# Fitting a helical minibinder to a TetR family regulator

The surface covered by this binder lay on a TetR family transcriptional regulator from Dyadobacter. It was mostly helical, with a small hydrophobic patch ringed by charged side chains and short loops. The 91-residue minibinder laid its first two helices across it. Structures and outcomes alike were computed rather than measured, so every verdict on binding is a prediction from a modelled interface.

Target sequence: MARSKAFEPEERLEKAKCLFWQKGYNATSMQDLVETMGLNRGSIYDTYGDKHSLFLQCLRSYTETTFDDYLNVAGESKSPIKAVEKIIKKAAVRTIGEERTCMGVRSTFELASADEEVHAVLKDNTTKLTALLKDLLKKAQKADEISSKRDPGMLAHFIVSSFAGFWQFYLVYGDAELVHQQAEFLIKSIKK

Starting binder sequence: FSQEDFNNFRKMFGQLYEIVSRFANIIAELGENGEDYSRDLQRLRIIMIFFKEAYEDLLEEMGDGYEEVRELVRIYEDAYEIFSEAIKKYA

Each variant was made from, and compared with, the best design so far, called the reference. All mutations were in the binder.

## Polar contacts along both helices

The first variant combined Lys11Asn, Leu16Ile and Gln42Asn. Lys11 had formed a salt bridge with target Asp69, Leu16 had rested on target Val93, and Gln42 had hydrogen-bonded to target Asp175 and the Ala176 backbone. The modelled interface deteriorated sharply. The pose shifted, both asparagines only grazed the target, and Ile16 made no lasting contact. Shorter polar side chains probably could not reach their partners, though no mutation was tested alone.

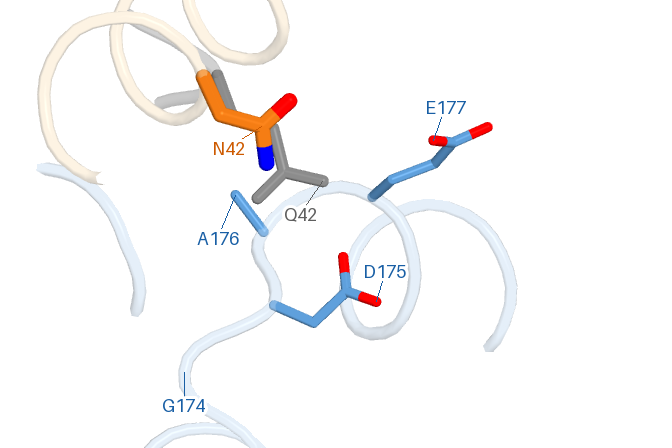
Gln42Asn near target Asp175, Ala176 and Glu177, with the old side chain gray, the new one orange and target residues blue. Each close-up shows one of several predicted models, with close polar atoms joined by dashes; the discussion ignores those that don't recur across predictions.

Next came Gln15Gly, Ile26Met and Glu53Leu. Gln15 had hydrogen-bonded to target Asp69 and Lys90, Ile26 had brushed target Glu99, and Glu53 had paired with target Lys89. This variant scored below the reference. The binder sat differently, with Leu53 against target Leu122 and Lys123. Removing polar links from both helices may have left too little to specify the original placement.

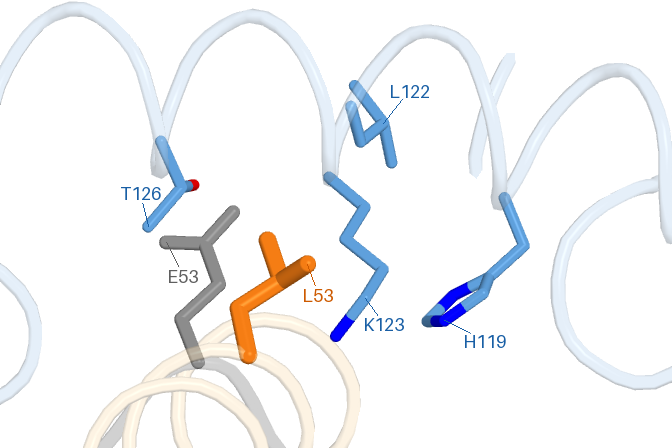
Glu53Leu near target Leu122 and Lys123, with the reference overlaid on the variant's pose.

Arg22His and Arg43Pro were then tried with Glu53Leu. Arg22 had bonded to the backbone of target Gly97, Arg43 to target Tyr170 and the Ile96 and Glu98 backbones, and Glu53 to target Lys89. The result fell far below the reference, and the binder could not be placed reliably. Proline lacks arginine's hydrogen-bond donors and tends to disrupt helices, making it a plausible but unproven cause.

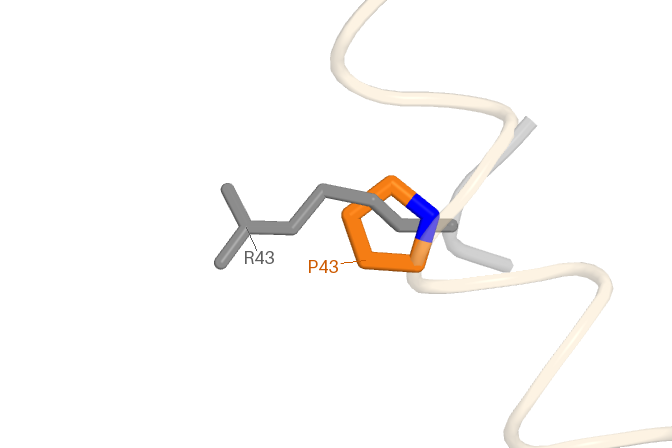
Arg43Pro, with the reference overlaid on the variant's pose.

## The central patch and its edges

Another variant carried Asn8Gln, Arg39Tyr and Phe50Leu. Asn8 had bonded to target Asn72 and Gly75, Arg39 had touched target Gly174, and Phe50 had covered target Lys89, Ala92, Val93 and His180. The modelled interface held level. Gln8 stayed beside the same partners, Tyr39 hydrogen-bonded to target Tyr170, and the smaller Leu50 reached only Val93 and His180. Gains and losses may have cancelled, and the reference stayed.

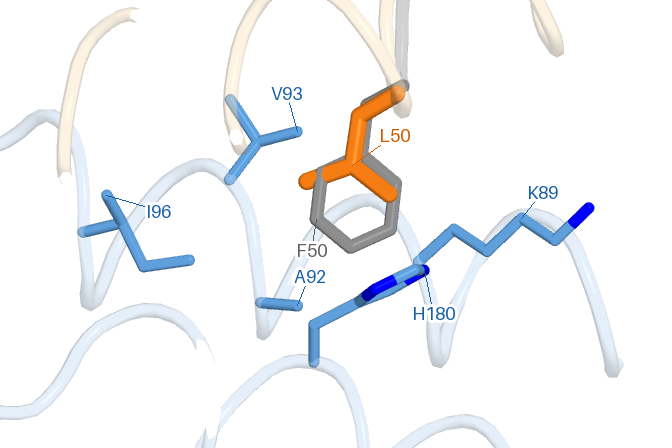
Phe50Leu beside target Lys89, Ala92, Val93 and His180.

Asp5Met, Ile19Leu and Ile27Thr all altered the first helix. Asp5 had formed a salt bridge with target Lys78, Ile19 had lain against target Gly97, and Ile27 had no regular partner. The variant scored far below the reference. No dependable pose emerged, so the contacts could not explain the loss.

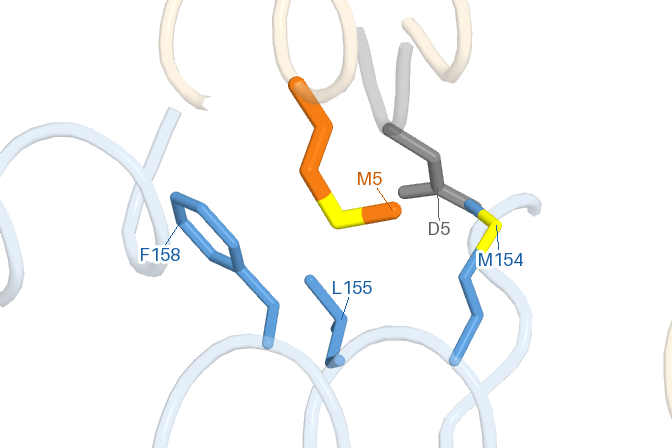
Asp5Met near target Met154, Leu155 and Phe158, with the reference overlaid on the variant's pose.

Glu60Ala, on its own, replaced a second-helix residue that had paired with target Lys82. The modelled interface deteriorated greatly, and the binder's placement became uncertain. The salt bridge may have mattered in this particular sequence, but without a reliable structure that remained a guess.

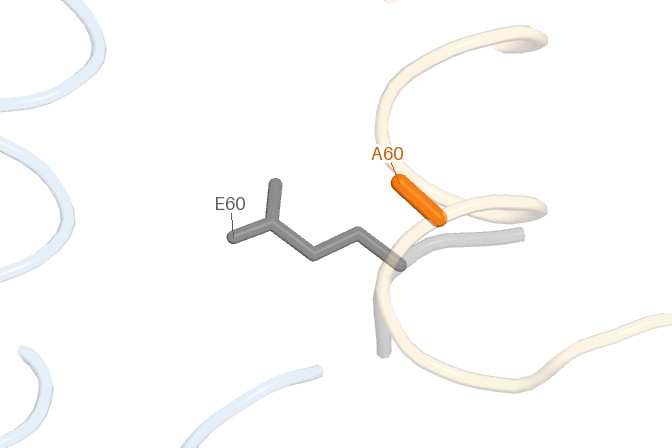
Glu60Ala, with the reference overlaid on the variant's pose.

## Along the first helix

Phe23Leu, also alone, replaced a ring that had leaned on target Gly97. The modelled interface improved, and this variant became the reference. Leu23 only skimmed target Glu99. Elsewhere, Asp5 lost its salt bridge, and Arg43 lost its bond to target Glu98 and its packing against Tyr170. A smaller side chain may have fitted more easily beside the target's loop, but the contacts did not account for the gain.

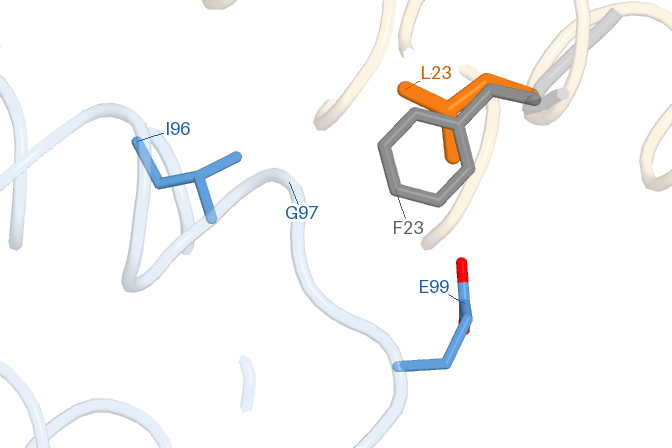
Phe23Leu beside target Ile96, Gly97 and Glu99.

Asp5Met and Glu60Ala returned, now with Asn8His. In the reference, Asp5 had grazed target Gly75, Asn8 had contacted target Asn72 and Gly75, and Glu60 had still paired with target Lys82. The variant scored above the reference, and all three mutations were carried forward. Met5 settled against target Glu76, His8 hydrogen-bonded to Asn72, and Ala60 had no stable contact. The new packing and bonds may have helped, though credit could not be divided. Two mutations from poorly scoring variants had proved acceptable in a different sequence context.

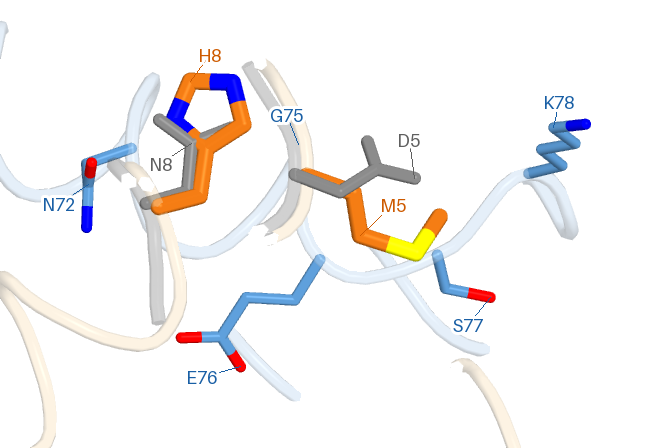
Asn8His and Asp5Met near target Asn72, Gly75, Glu76 and Lys78.

His8Asn then restored the earlier asparagine, alongside Met12Asp. His8 had bonded to target Asn72, while Met12 had rested on target Val73 and Lys90. The modelled interface improved, giving a new reference. Asn8 regained its bond to the target Gly75 backbone. Asp12 stayed against Val73 and formed a salt bridge with Lys90, despite the nearby negative charge of target Glu76, and binder Asp57 gained a bridge to target Lys82. An acidic residue may suit this lysine-rich neighbourhood, although its effect was not isolated.

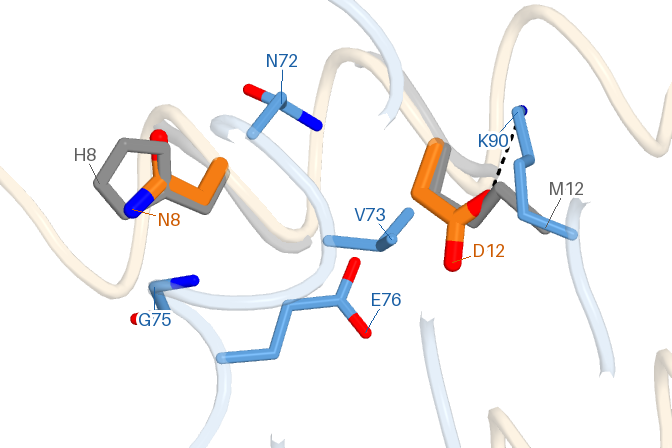
His8Asn and Met12Asp among target Asn72, Val73, Glu76 and Lys90.

## The polar rim

Met5Arg, Lys11His and Gln42Ser followed. Met5 had by now spread across target Glu76, Ser77 and Lys78, Lys11 had paired with target Asp69, and Gln42 had bonded to target Asp175 and Ala176. The variant roughly matched the reference and was not kept. Arg5 bonded to the Glu76 backbone but approached the positive Lys78, His11 hydrogen-bonded to Asp69, and Ser42 scarcely reached the target. The new bonds perhaps offset those lost.

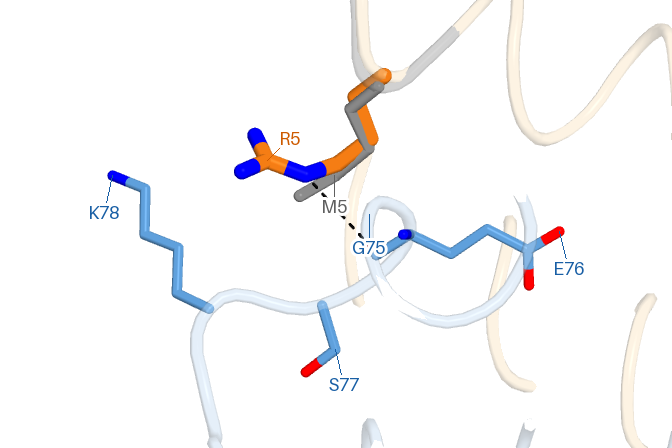
Met5Arg beside target Glu76, Ser77 and Lys78.

Leu23Asn, Gln42Tyr and Glu61Arg came together. Leu23 had brushed target Glu99, Gln42 had held target Asp175 and Ala176, and Glu61 had hydrogen-bonded to target Ser77. A large deterioration of the modelled interface followed. Asn23 bonded to the target Gly97 backbone, but Tyr42 and Arg61 made only glancing contact, and binder Arg43 lost a bond to target Ile96 and a salt bridge with Glu99. Losing polar links at several points along the second helix was a likely cause.

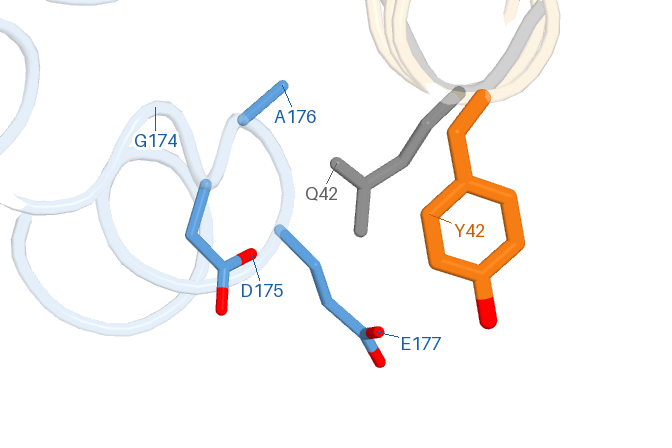
Gln42Tyr near target Asp175, Ala176 and Glu177.

Lys11Met removed the charge from a residue that had paired with target Asp69 and lain against target Asn72. The modelled interface was essentially unchanged, so the reference stood. Met11 preserved the Asn72 contact, suggesting that the salt bridge contributed little, as is common for charge pairs exposed to water.

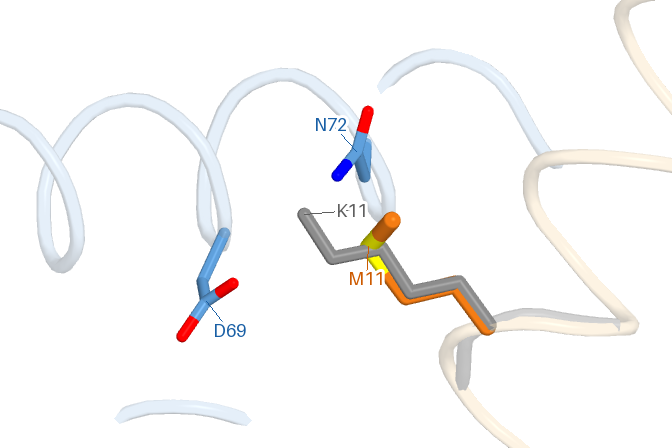
Lys11Met beside target Asp69 and Asn72.

## The aromatic contacts and the first helix's opening turns

Phe9His and Phe50Tyr made two rings more polar. Phe9 had touched target Glu76, and Phe50 had spanned target Lys89, Ala92, Val93 and His180. The variant scored on a par with the reference, which was retained. Both rings kept those contacts, while His9 added a hydrogen bond to the Glu76 backbone and Tyr50 one to His180. Binder Ile49, however, left His180. The added bonds may only have repaid the cost of taking polar groups out of water.

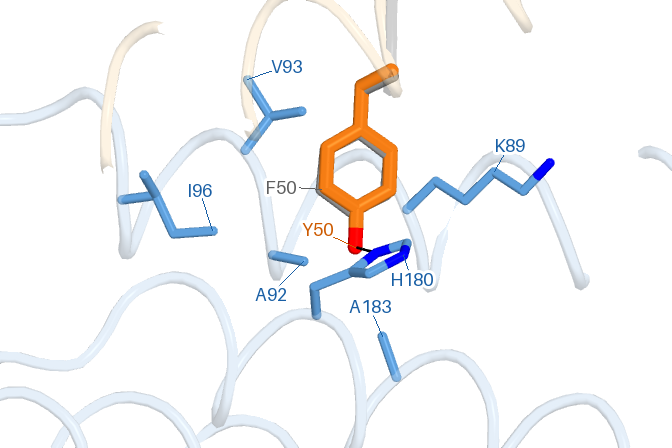
Phe50Tyr among target Lys89, Ala92, Val93 and His180.

Asp12Glu was paired with Glu67Pro. Asp12 had touched target Val73 and Glu76 and bridged to Lys90, whereas Glu67, in the binder's third helix, had no consistent target partner. The modelled interface was comparable, and neither mutation was adopted. Glu12 kept the packing without the salt bridge, suggesting that this bridge was dispensable. Pro67 remained outside the interface.

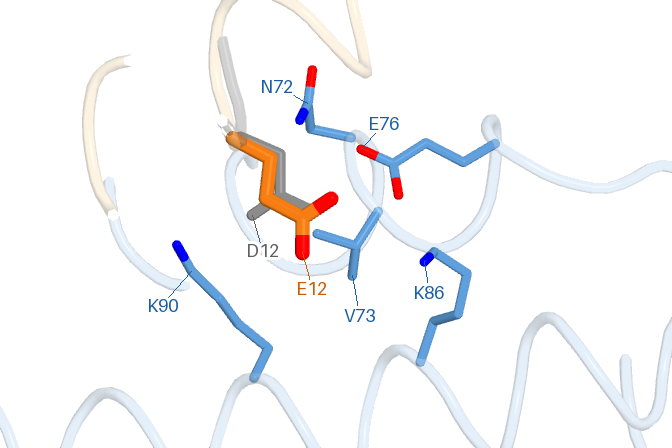
Asp12Glu near target Val73, Glu76 and Lys90.

Met5Glu put a negative charge where methionine had covered target Glu76, Ser77 and Lys78. It scored about level with the reference and was set aside. Glu5 only grazed target Gly75 and Glu76, while binder Ile26 and Asp57 gained packing against target Glu99 and Lys86, respectively. The methionine's contacts therefore seemed either minor or easily compensated.

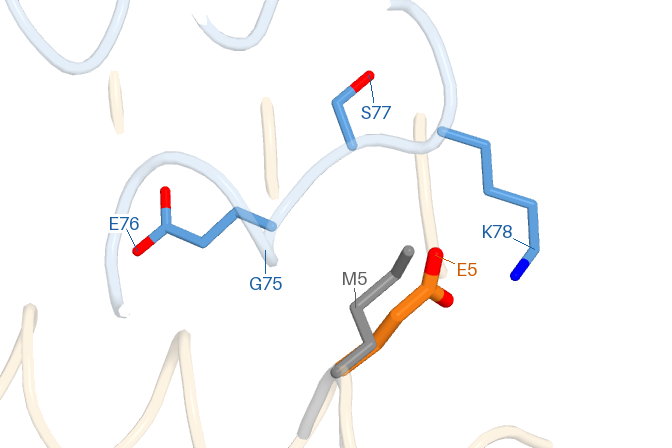
Met5Glu beside target Gly75, Glu76, Ser77 and Lys78.

Asp12Tyr and Phe50Glu exchanged an acid for a ring and a ring for an acid. Asp12 had paired with target Lys90, and Phe50 had covered the patch around target Ala92 and Val93. The modelled interface deteriorated. Tyr12 lay against target Val73 and Lys90 with no salt bridge. Glu50 touched Val93 and bonded to target His180, but lost Lys89 and Ala92 and sat near target Glu184. A carboxylate on a hydrophobic patch beside another acid was probably costly, though Tyr12 may have contributed.

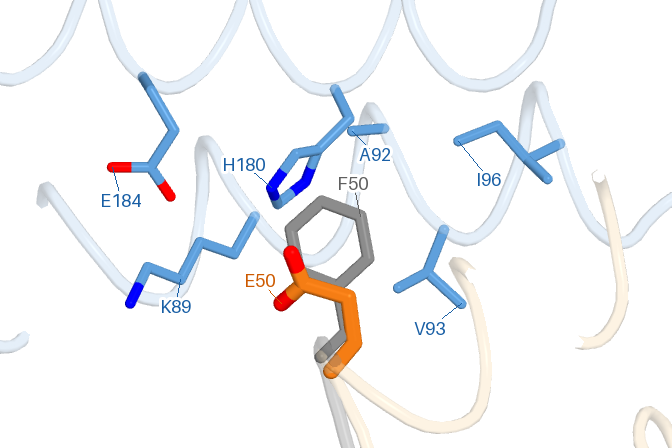
Phe50Glu among target Ala92, Val93, His180 and Glu184.

Phe9Tyr was combined with Asp12Glu. Phe9 had leaned on target Glu76, and Asp12 had contacted target Val73, Glu76 and Lys90. The variant scored much like the reference and did not replace it. Tyr9 added a bond to the Glu76 backbone, while Glu12 stayed on Val73 and again lacked the Lys90 bridge. Both positions appeared to tolerate similar side chains.

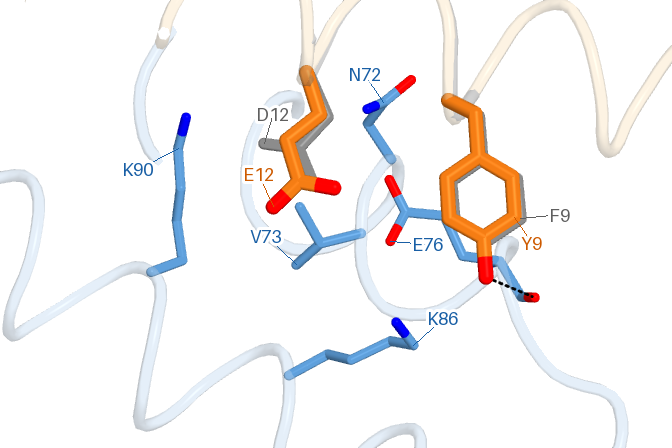
Asp12Glu and Phe9Tyr near target Val73, Glu76 and Lys90.

## The whole interface

The best design overall carried Asp5Met, Met12Asp, Phe23Leu and Glu60Ala, with position 8 back at asparagine. Its interface was confidently predicted and scored far above that of the starting design.

Final binder sequence: FSQEMFNNFRKDFGQLYEIVSRLANIIAELGENGEDYSRDLQRLRIIMIFFKEAYEDLLAEMGDGYEEVRELVRIYEDAYEIFSEAIKKYA

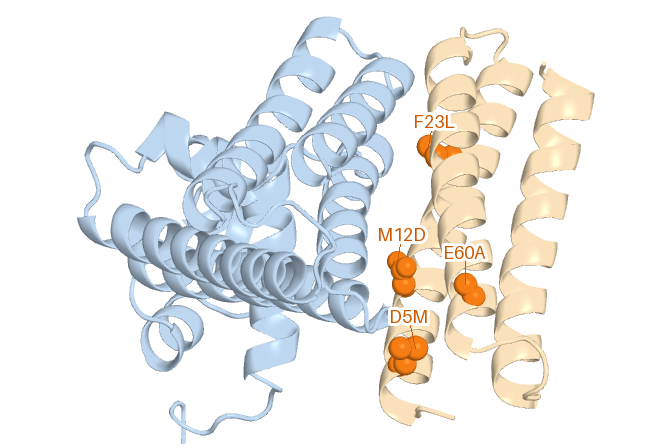
The final complex, with the target pale blue, the binder pale orange and side chains that differ from the start as orange spheres.

The predictions favored a hydrophobic centre, with binder Leu16, Ile46, Ile47, Ile49 and Phe50 covering target Ala92, Val93, Ile96 and His180. Position 50 accepted phenylalanine, tyrosine or leucine. Around this centre, long polar side chains supplied links: binder Gln15 to target Asp69 and Lys90, Arg22 and Arg43 to the target backbone and Glu99, Gln42 to target Asp175, and Glu61 to target Ser77. Acids at binder positions 12, 53 and 57 faced the target's lysines.

Leucine was preferred to phenylalanine at position 23, the only gain traced to a single mutation, while positions 5, 8, 9 and 11 tolerated several chemistries. With the caution that these changes came in combinations, the predictions argued against proline within a contacting helix, an acid on the hydrophobic patch, and removing several polar links at once without replacement.